Biochemist: The target, a DUF4625 domain-containing protein from Bacteroidota, mixes hydrophobic side chains with acidic ones across this site. How does an antibody Fv cover the greasy parts without burying a charge unpaired?

The target sequence is: MRYFIVLLSITLITFSCTKPNHTPEGPTDVRIRNITDQDFSNVFVDTGGGNHNYGNIAAGDETGYHRFEKAYPDAEVTVMINGEEYTTGKQDYTFATYIGPDKITYEVYILNPGQKKLAVDIILEGPIEDK

The starting Fv is: VH: EVKLEESGGGLVQPGGSMKLSCAASGFDFEDNNMDWVRQSPEKGLEWVAEIYDKSSGYAIHYAESVKGRFTVSRDDSKSSVYLQMNSLRAEDTGIYYCSGKKQLYWGQGTLVTVSA VL: QVVLTQSPGIMSASPGEKVTITCSASSSLRWTYWFQQKPGTSPKLWIYSFSDPASGVPARFRGSGSGTSYSLTISRMEAEDAATYYCQQYYLALKTFGGGTKLEIK

Structure prediction before any mutation:
Amino acid sequence: MRYFIVLLSITLITFSCTKPNHTPEGPTDVRIRNITDQDFSNVFVDTGGGNHNYGNIAAGDETGYHRFEKAYPDAEVTVMINGEEYTTGKQDYTFATYIGPDKITYEVYILNPGQKKLAVDIILEGPIEDK
Amino acid sequence: EVKLEESGGGLVQPGGSMKLSCAASGFDFEDNNMDWVRQSPEKGLEWVAEIYDKSSGYAIHYAESVKGRFTVSRDDSKSSVYLQMNSLRAEDTGIYYCSGKKQLYWGQGTLVTVSA
Amino acid sequence: QVVLTQSPGIMSASPGEKVTITCSASSSLRWTYWFQQKPGTSPKLWIYSFSDPASGVPARFRGSGSGTSYSLTISRMEAEDAATYYCQQYYLALKTFGGGTKLEIK
């Protein structure tokens, strides 16, 4: 009788604790597209949900996908161009929201060559392929 | 508390000039891009210009409709952003907002009226 | 230059009604921002594309998208939702607003 009452209390608590109705944070499959006229080497990406080195990306080329735990519309991207480092710099996600379980492309362009600054535009490629 | 306060609006004749100011407080102004956005009954919201932070070399982008006539600038020591408007046209009439931190923060706007 | 077309320009909805506001672009599906603006106030960043509502945005608001079209949906209209809604996209550091949708309660 006492154990049955304890089980009923646990059941009532579980019934009261319904799962939130929200989209999962990820995983997010990410590829990089170099839309510049410059070859990239040592391409490093941090999505806010992990990091990966994509290696080299020739001008106008793109990579395959790498799976991150999550990603945002912006990312930290660092590349080498002719022996010099170019970067998006520090990213602030305080009011951004994550992409969710999708495939995306970060299109990388040079925002300011004098500061060696990159920027990204995002393309939504559709839902992540499961399995 | 975050505050953006625009000033410098008013009545100006076509072909005239005007300079808007926006004073910011309550966030890391120097580490954030700043935008000017205007609003009119005919066009609704229209993005005007963005000036990037110092780490991006204060890069500047303009809407095509204002390019060559408007100049955005900032002074990080005063946490302020400015919009110099030249060769004003009737279609530049509207409420001008400054916004910051990826358009999370907005001021209350300043009215610019371009009329003969 | 990106052009965003919002539809409809003006609409009315009764309390409890489902509302859908559409924003279309001519190119790739890109990240879209939604702003809410009430008369006499500044715009507020309201919804990102496919995300759950951010803190302070009612759960009845959802974003979705397919092809080159984005939608803002209100599952059950409330009187406080009467406002003008604008979509916005970025491309190569240029920003474009849609023309706006004025949503009225009735």
């Amino acid at each position: 009788m006492r154990y049955f009452i304890v089980l009923l209390s646990i059941t009532l608590i579980t019934f009261s604790c319904t799962k939130p109705n929200h989209t999962p944070e990820g995983p997010t499959d990410v590829r990089i597209r170099n839309i510049t006229d410059q070859d990239f080497s040592n391409v490093f990406v941090d999505t806010g949900g992990g990091n990966h080195n994509y290696g080299n990306i020739a001008a106008g080329d793109e990579t395959g996908y790498h799976r991150f735990e999550k990603a945002y519309p912006d990312a930290e991207v660092t590349v080498m161009i002719n022996g010099e480092e170019y970067t998006t710099g520090k990213q602030d996600y305080t009011f951004a929201t994550y992409i969710g379980p999708d495939k995306i492309t970060y299109e990388v362009y040079i925002l300011n060559p004098g500061q060696k600054k990159l920027a990204v535009d995002i393309i939504l490629e559709g839902p992540i392929e499961d399995k | 508390e975050v505050k953006l306060e625009e000033s410098g609006g008013g009545l100006v004749q076509p072909g005239g000039s005007m300079k808007l100011s926006c004073a910011a407080s309550g966030f890391d102004f120097e580490d954030n891009n700043m935008d000017w956005v205007r609003q009119s009954p005919e066009k609704g919201l229209e993005w005007v210009a963005e000036i990037y932070d110092k780490s991006s070399g204060y890069a500047i982008h303009y809407a095509e409709s204002v390019k060559g006539r408007f100049t955005v600038s900032r002074d990080d020591s005063k946490s302020s952003v400015y919009l110099q408007m030249n060769s004003l046209r009737a279609e530049d009439t509207g409420i001008y907002y400054c916004s910051g931190k990826k358009q999370l923060y907005w001021g209350q706007g300043t009215l610019v009226t371009v009329s003969a | 230059q990106v052009v965003l077309t919002q539809s409809p320009g003006i609409m009315s909805a009764s309390p409890g009604e489902k509302v859908t506001i559409t924003c279309s672009a001519s190119s790739s599906l890109r990240w879209t921002y939604w702003f809410q603006q009430k008369p006499g106030t500044s715009p507020k960043l309201w919804i990102y594309s496919f995300s759950d509502p951010a803190s302070g945005v009612p759960a009845r608001f959802r974003g979705s998208g397919s092809g080159t079209s984005y939608s803002l949906t209100i599952s059950r209209m409330e009187a406080e939702d009467a406002a003008t809604y604008y979509c916005q996209q970025y491309y190569l550091a240029l920003k474009t607003f849609g023309g706006g949708t004025k949503l009225e309660i009735k």

Structural biologist: All structures and binding outcomes here are computed, not measured. Numbering is sequential along each chain. I label antibody residues heavy-chain or light-chain; unlabelled residues are the target's.

Biochemist: What happens with heavy-chain A59Y plus light-chain Y33H and Y91F?

Structural biologist: Predicted binding is reduced. The new tyrosine reaches L111 and N112, but the histidine gives up a faint contact with P73, and the phenylalanine only grazes D121. Elsewhere, heavy-chain K101 loses its salt bridge to D92. We keep the starting design.

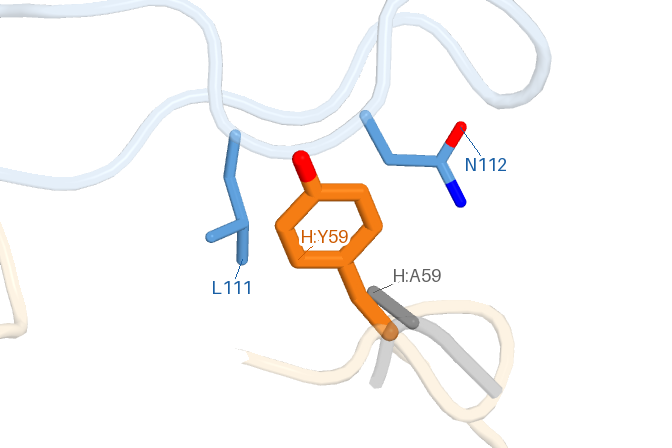
Heavy-chain A59Y beside L111 and N112, with the old side chain gray, the new one orange and target residues blue. In every panel, a dashed line is a polar contact in that particular model; the text goes by what most predictions agree on, which may be fewer bonds.

Biochemist: And heavy-chain G57D with light-chain L29F?

Structural biologist: They are predicted to weaken binding greatly, and no reliable pose emerges. The original leucine lies against L124 and pairs backbones with it, while the glycine skirts N112 and Q115. A ring might disturb that pairing, or aspartate might strain CDR-H2.

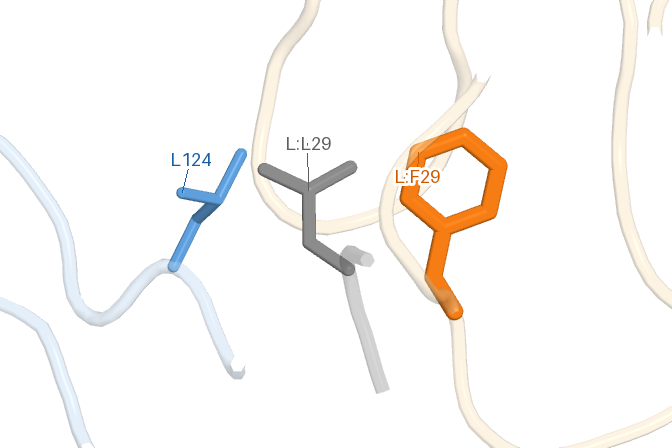
Light-chain L29F near L124, with the variant laid onto the earlier design's pose.

Biochemist: What about light-chain R30S, Y48M and Y91F?

Structural biologist: This variant is predicted to be very damaging, leaving the placement uncertain. It removes the arginine that pairs with E107 and the framework tyrosine that covers F95, A96 and T97. Methionine cannot reproduce that tyrosine's hydrogen bond to the F95 backbone, though no mutation is isolated.

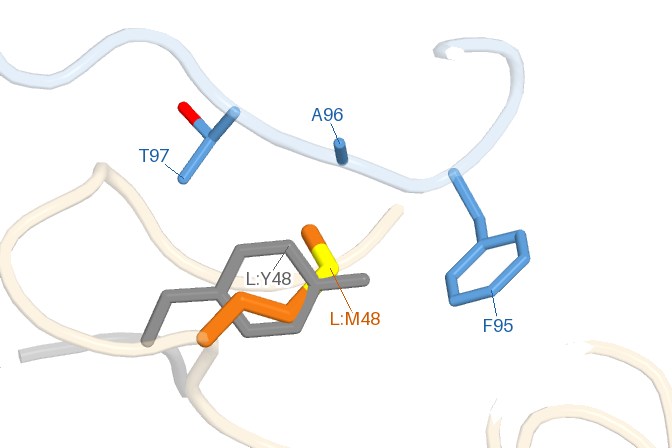
Light-chain Y48M near F95, A96 and T97, with the variant laid onto the earlier design's pose.

Biochemist: Take heavy-chain Y52W and L104Y with light-chain A54M.

Structural biologist: Predicted binding is improved. Tryptophan keeps the contact with L111, tyrosine replaces leucine against F95, and methionine just reaches F95. Heavy-chain A59 and Y105 also settle against L111 and F95, respectively. Broader side chains probably cover these hydrophobic spots better. This becomes the best design so far.

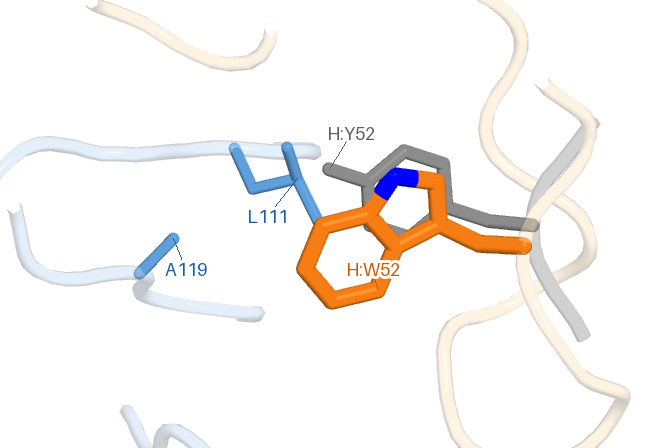
Heavy-chain Y52W with L111 and A119.

Biochemist: On that background, how do light-chain L29K, W31L and F50R fare?

Structural biologist: Together they are predicted to be beneficial, and all carry forward. Lysine preserves the backbone pairing with L124 and adds a salt bridge to E125. Leucine retains tryptophan's contacts with P73, I122 and L124, though not I99. Arginine trades phenylalanine's packing against L124 for a salt bridge to D102 and a backbone hydrogen bond to T23. The positive charges plausibly suit the acids bordering this hydrophobic patch.

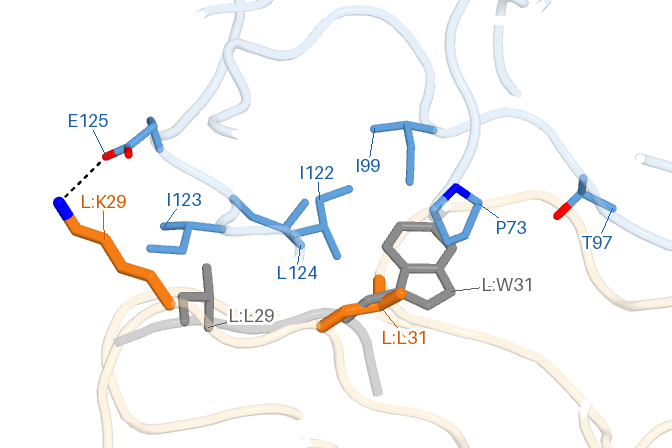
Light-chain W31L and L29K with P73, T97, I99 and I122 through E125.

Biochemist: What of light-chain R50T, D52N and L92K?

Structural biologist: Predicted binding is sharply reduced. Threonine loses the D102 salt bridge. Asparagine merely rests against T97, where aspartate hydrogen-bonds to H22, T23, T97 and Y98. Lysine preserves leucine's contacts with Y109 and D121, so suspicion falls on the CDR-L2 mutations.

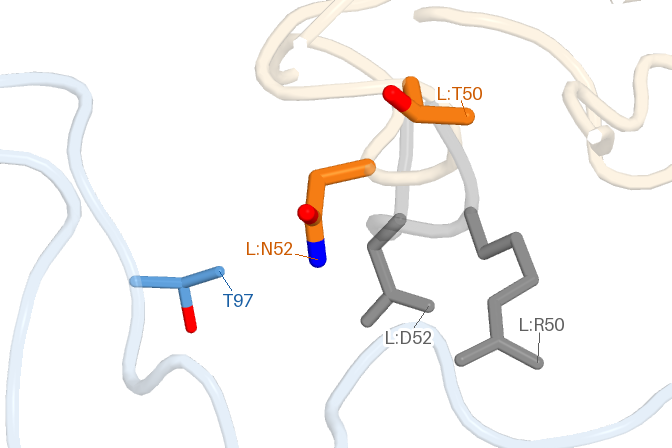
Light-chain D52N and R50T near T97, with the old binder laid onto the new pose.

Biochemist: Suppose we combine heavy-chain S56H and A59F.

Structural biologist: That is predicted to be harmful. Phenylalanine extends from L111 to N112, Q115 and K117, but histidine abandons serine's contacts with N112 and K117 for the K90 backbone. The small serine may fit this loop better.

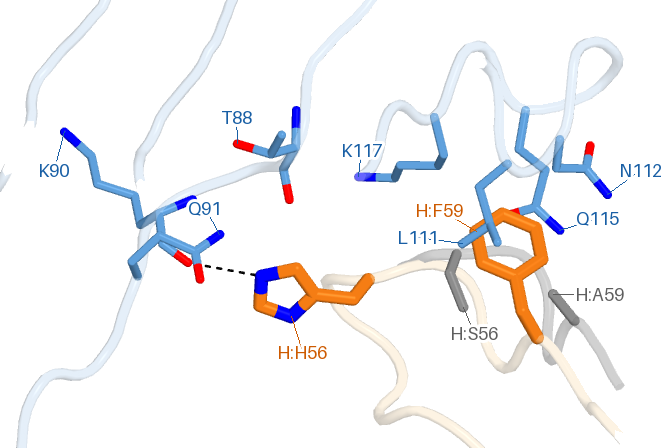
Heavy-chain S56H and A59F with T88, K90, Q91, L111, N112, Q115 and K117.

Biochemist: How about heavy-chain K102Y and Y105H with light-chain K29W?

Structural biologist: The combination is predicted to be highly deleterious, with no dependable pose. It removes the lysines that pair with D74 and E125 and alters a ring touching F95. Neutral aromatics cannot replace salt bridges, which may explain the loss.

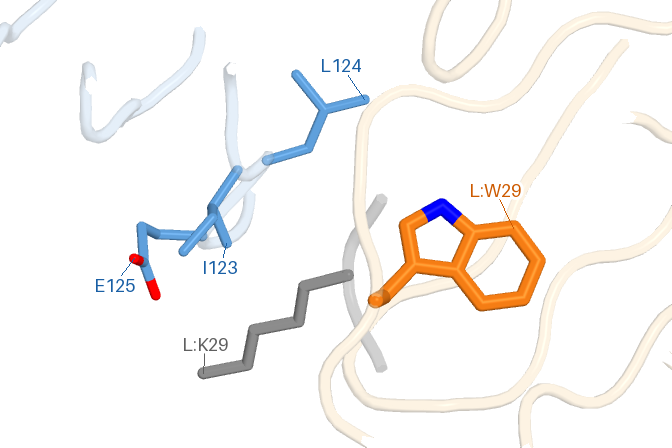
Light-chain K29W with I123, L124 and E125.

Biochemist: And heavy-chain A59Y and Y105F with light-chain L92K?

Structural biologist: Predicted binding is essentially unchanged. Tyrosine adds contact with N112, phenylalanine still meets F95, and lysine keeps the Y109 packing and the backbone hydrogen bond to D121. Its long hydrocarbon stem can apparently stand in for leucine. The best design so far stays.

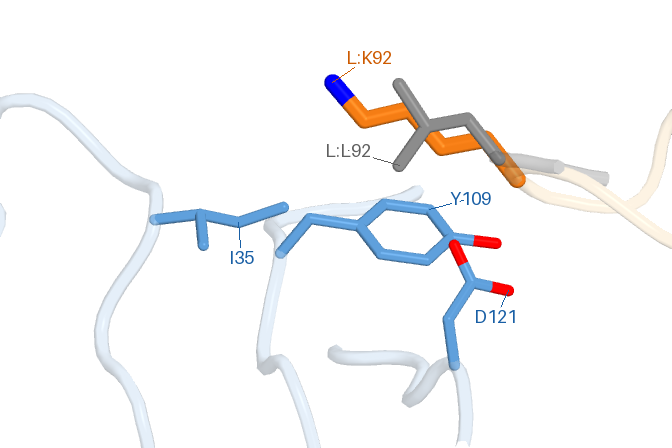
Light-chain L92K with I35, Y109 and D121.

Biochemist: What do light-chain D52G and L92I do?

Structural biologist: They are predicted to weaken binding severely. Isoleucine extends leucine's packing to A119, V120 and D121, but glycine forfeits aspartate's hydrogen bonds around H22 and T23. Light-chain K29 also loses E125. Extra packing seemingly cannot repay those polar losses.

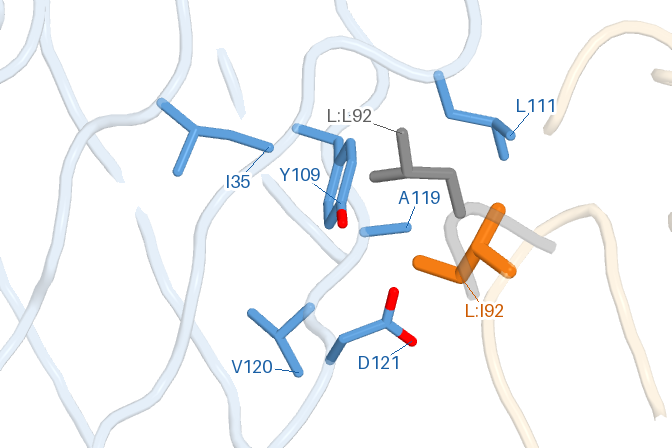
Light-chain L92I with I35, Y109, L111, A119, V120 and D121.

Biochemist: Consider heavy-chain Y104W with light-chain K29R and L31V.

Structural biologist: Predicted binding is much reduced. Tryptophan still meets F95 and arginine still pairs with E125, but the shorter valine no longer reaches P73. CDR-L2 also loosens around T23. These modest contact changes do not fully explain so large a drop.

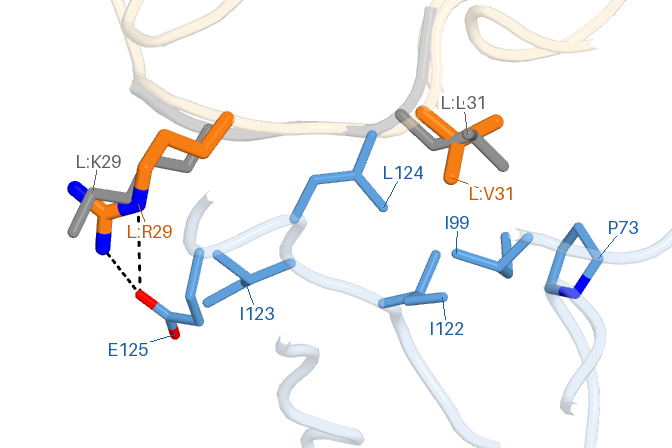
Light-chain K29R and L31V with P73, I99 and I122 through E125.

Biochemist: What about heavy-chain K102Y with light-chain Y48F?

Structural biologist: This pair is predicted to be very harmful. The new tyrosine only brushes D74 and D92, whereas lysine forms a salt bridge with D74 and a hydrogen bond with Q91. Phenylalanine keeps ring contacts with P73 and T97 but lacks the hydroxyl for hydrogen bonding to T97. Either loss could contribute.

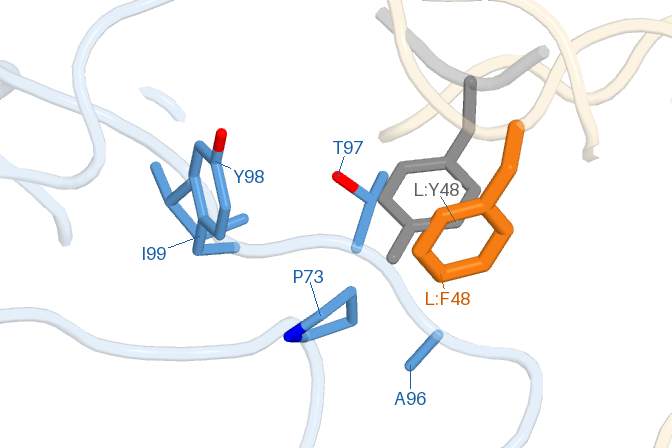
Light-chain Y48F with P73, A96, T97, Y98 and I99.

Biochemist: And heavy-chain Y104D and Y105W with light-chain Y91I?

Structural biologist: Predicted binding is greatly reduced. Both heavy-chain positions lose F95, while isoleucine, like the tyrosine it replaces, hardly touches D121. A carboxylate is a poor partner for a phenyl ring, so uncovering F95 is a likely cause.

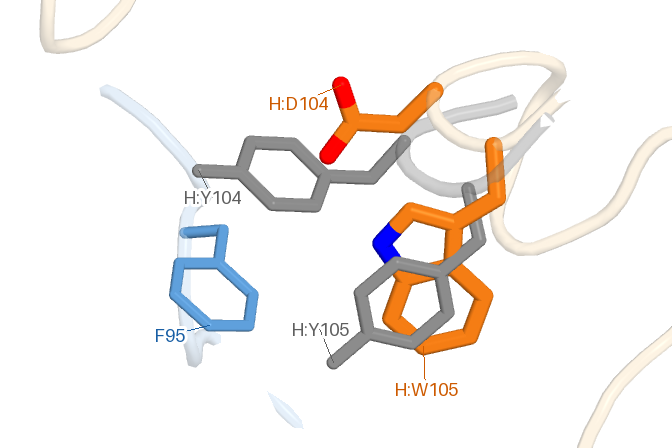
Heavy-chain Y104D and Y105W with F95.

Biochemist: How do light-chain P53V and L92W compare?

Structural biologist: They are predicted to be deleterious. Tryptophan gains I35 and a hydrogen bond to E107 but leaves Y109. Valine loses proline's slight contact with T97, and neighboring light-chain D52 slips off H22. Bulk or an altered loop shape could be responsible.

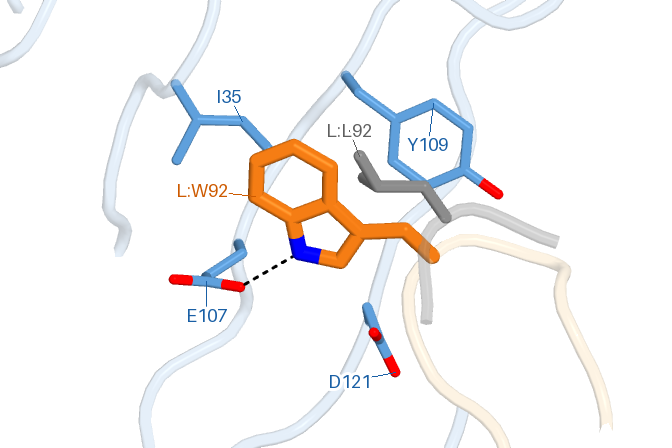
Light-chain L92W with I35, E107, Y109 and D121.

Biochemist: What happens with light-chain Y48N, R50V and S51V?

Structural biologist: The variant is predicted to weaken binding. Asparagine hydrogen-bonds to the F95 backbone but gives up tyrosine's packing against P73 and T97. The valines sacrifice arginine's salt bridge to D102 and serine's hydrogen bond to the Y98 backbone, offering only glancing contacts instead. This stretch seems to need polar partners.

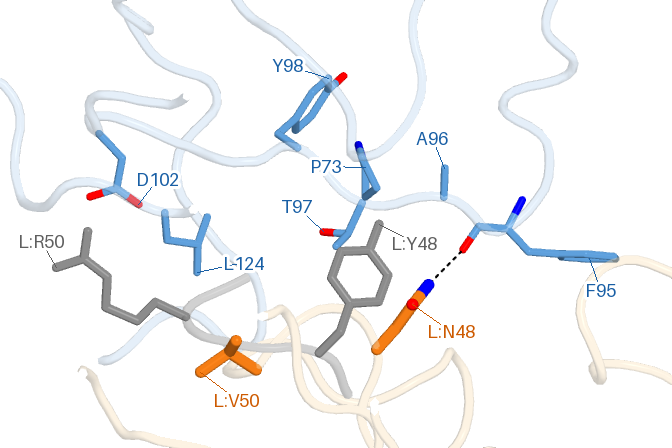
Light-chain Y48N and R50V with P73, F95 through Y98, D102 and L124.

Biochemist: And light-chain R30L with Y33L?

Structural biologist: They are predicted to be advantageous, and both are kept. Arginine's salt bridges to E107 and D121 disappear, its replacement only skims I122 through L124, and the other leucine makes no lasting contact. Light-chain Y91 now hydrogen-bonds to E107 and light-chain K29 rests against L124, but light-chain Y48 loses its hydrogen bonds to T97, and heavy-chain D28 approaches the like-charged D92. The contacts do not readily explain the gain.

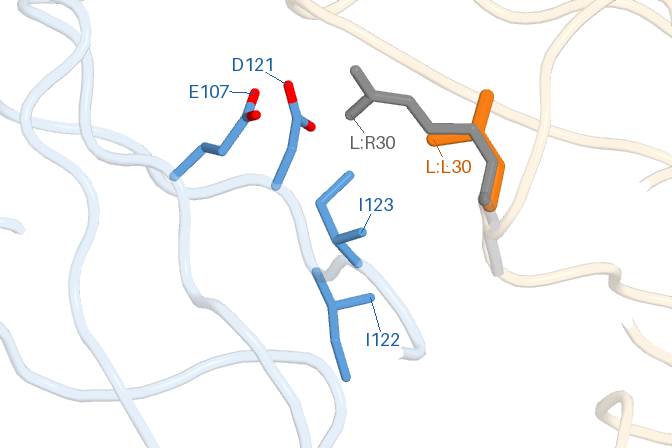
Light-chain R30L with E107, D121, I122 and I123.

Biochemist: Which design comes out best overall?

Structural biologist: That one, with heavy-chain Y52W and L104Y and light-chain L29K, R30L, W31L, Y33L, F50R and A54M. Its modelled interface is confident, and predicted binding is greatly improved over the start.

Its sequence is: VH: EVKLEESGGGLVQPGGSMKLSCAASGFDFEDNNMDWVRQSPEKGLEWVAEIWDKSSGYAIHYAESVKGRFTVSRDDSKSSVYLQMNSLRAEDTGIYYCSGKKQYYWGQGTLVTVSA VL: QVVLTQSPGIMSASPGEKVTITCSASSSKLLTLWFQQKPGTSPKLWIYSRSDPMSGVPARFRGSGSGTSYSLTISRMEAEDAATYYCQQYYLALKTFGGGTKLEIK

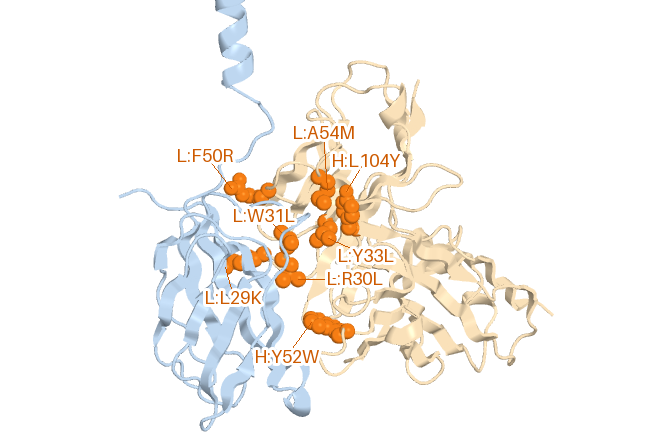
The whole final complex, with the target pale blue, the binder pale orange and side chains that differ from the start as orange spheres.

Biochemist: So what does this target want from a binder?

Structural biologist: The predictions favor hydrophobic cover bordered by well-placed charges, although every variant combines mutations, so individual preferences are inferences. F95 suits aromatic rings at heavy-chain 104 and 105, L111 suits tryptophan at heavy-chain 52, and P73 and I122 suit leucine at light-chain 31. Light-chain 92 accepts leucine or lysine against Y109.

The favored charges are lysines at heavy-chain 101 and 102 for D92 and D74, lysine at light-chain 29 for E125, and arginine at light-chain 50 for D102. Keep light-chain D52 for hydrogen bonding to T23, heavy-chain S56 near N112 and K117, and the backbone pairing with L124. Light-chain Y48 is also worth retaining, since every variant replacing it has reduced predicted binding, though its hydrogen bonds appear dispensable. So do the salt bridges of light-chain R30.

The predictions discourage aromatics at light-chain 29 or heavy-chain 102, an acid facing F95, and extra packing bought at the expense of the polar contacts of CDR-L2.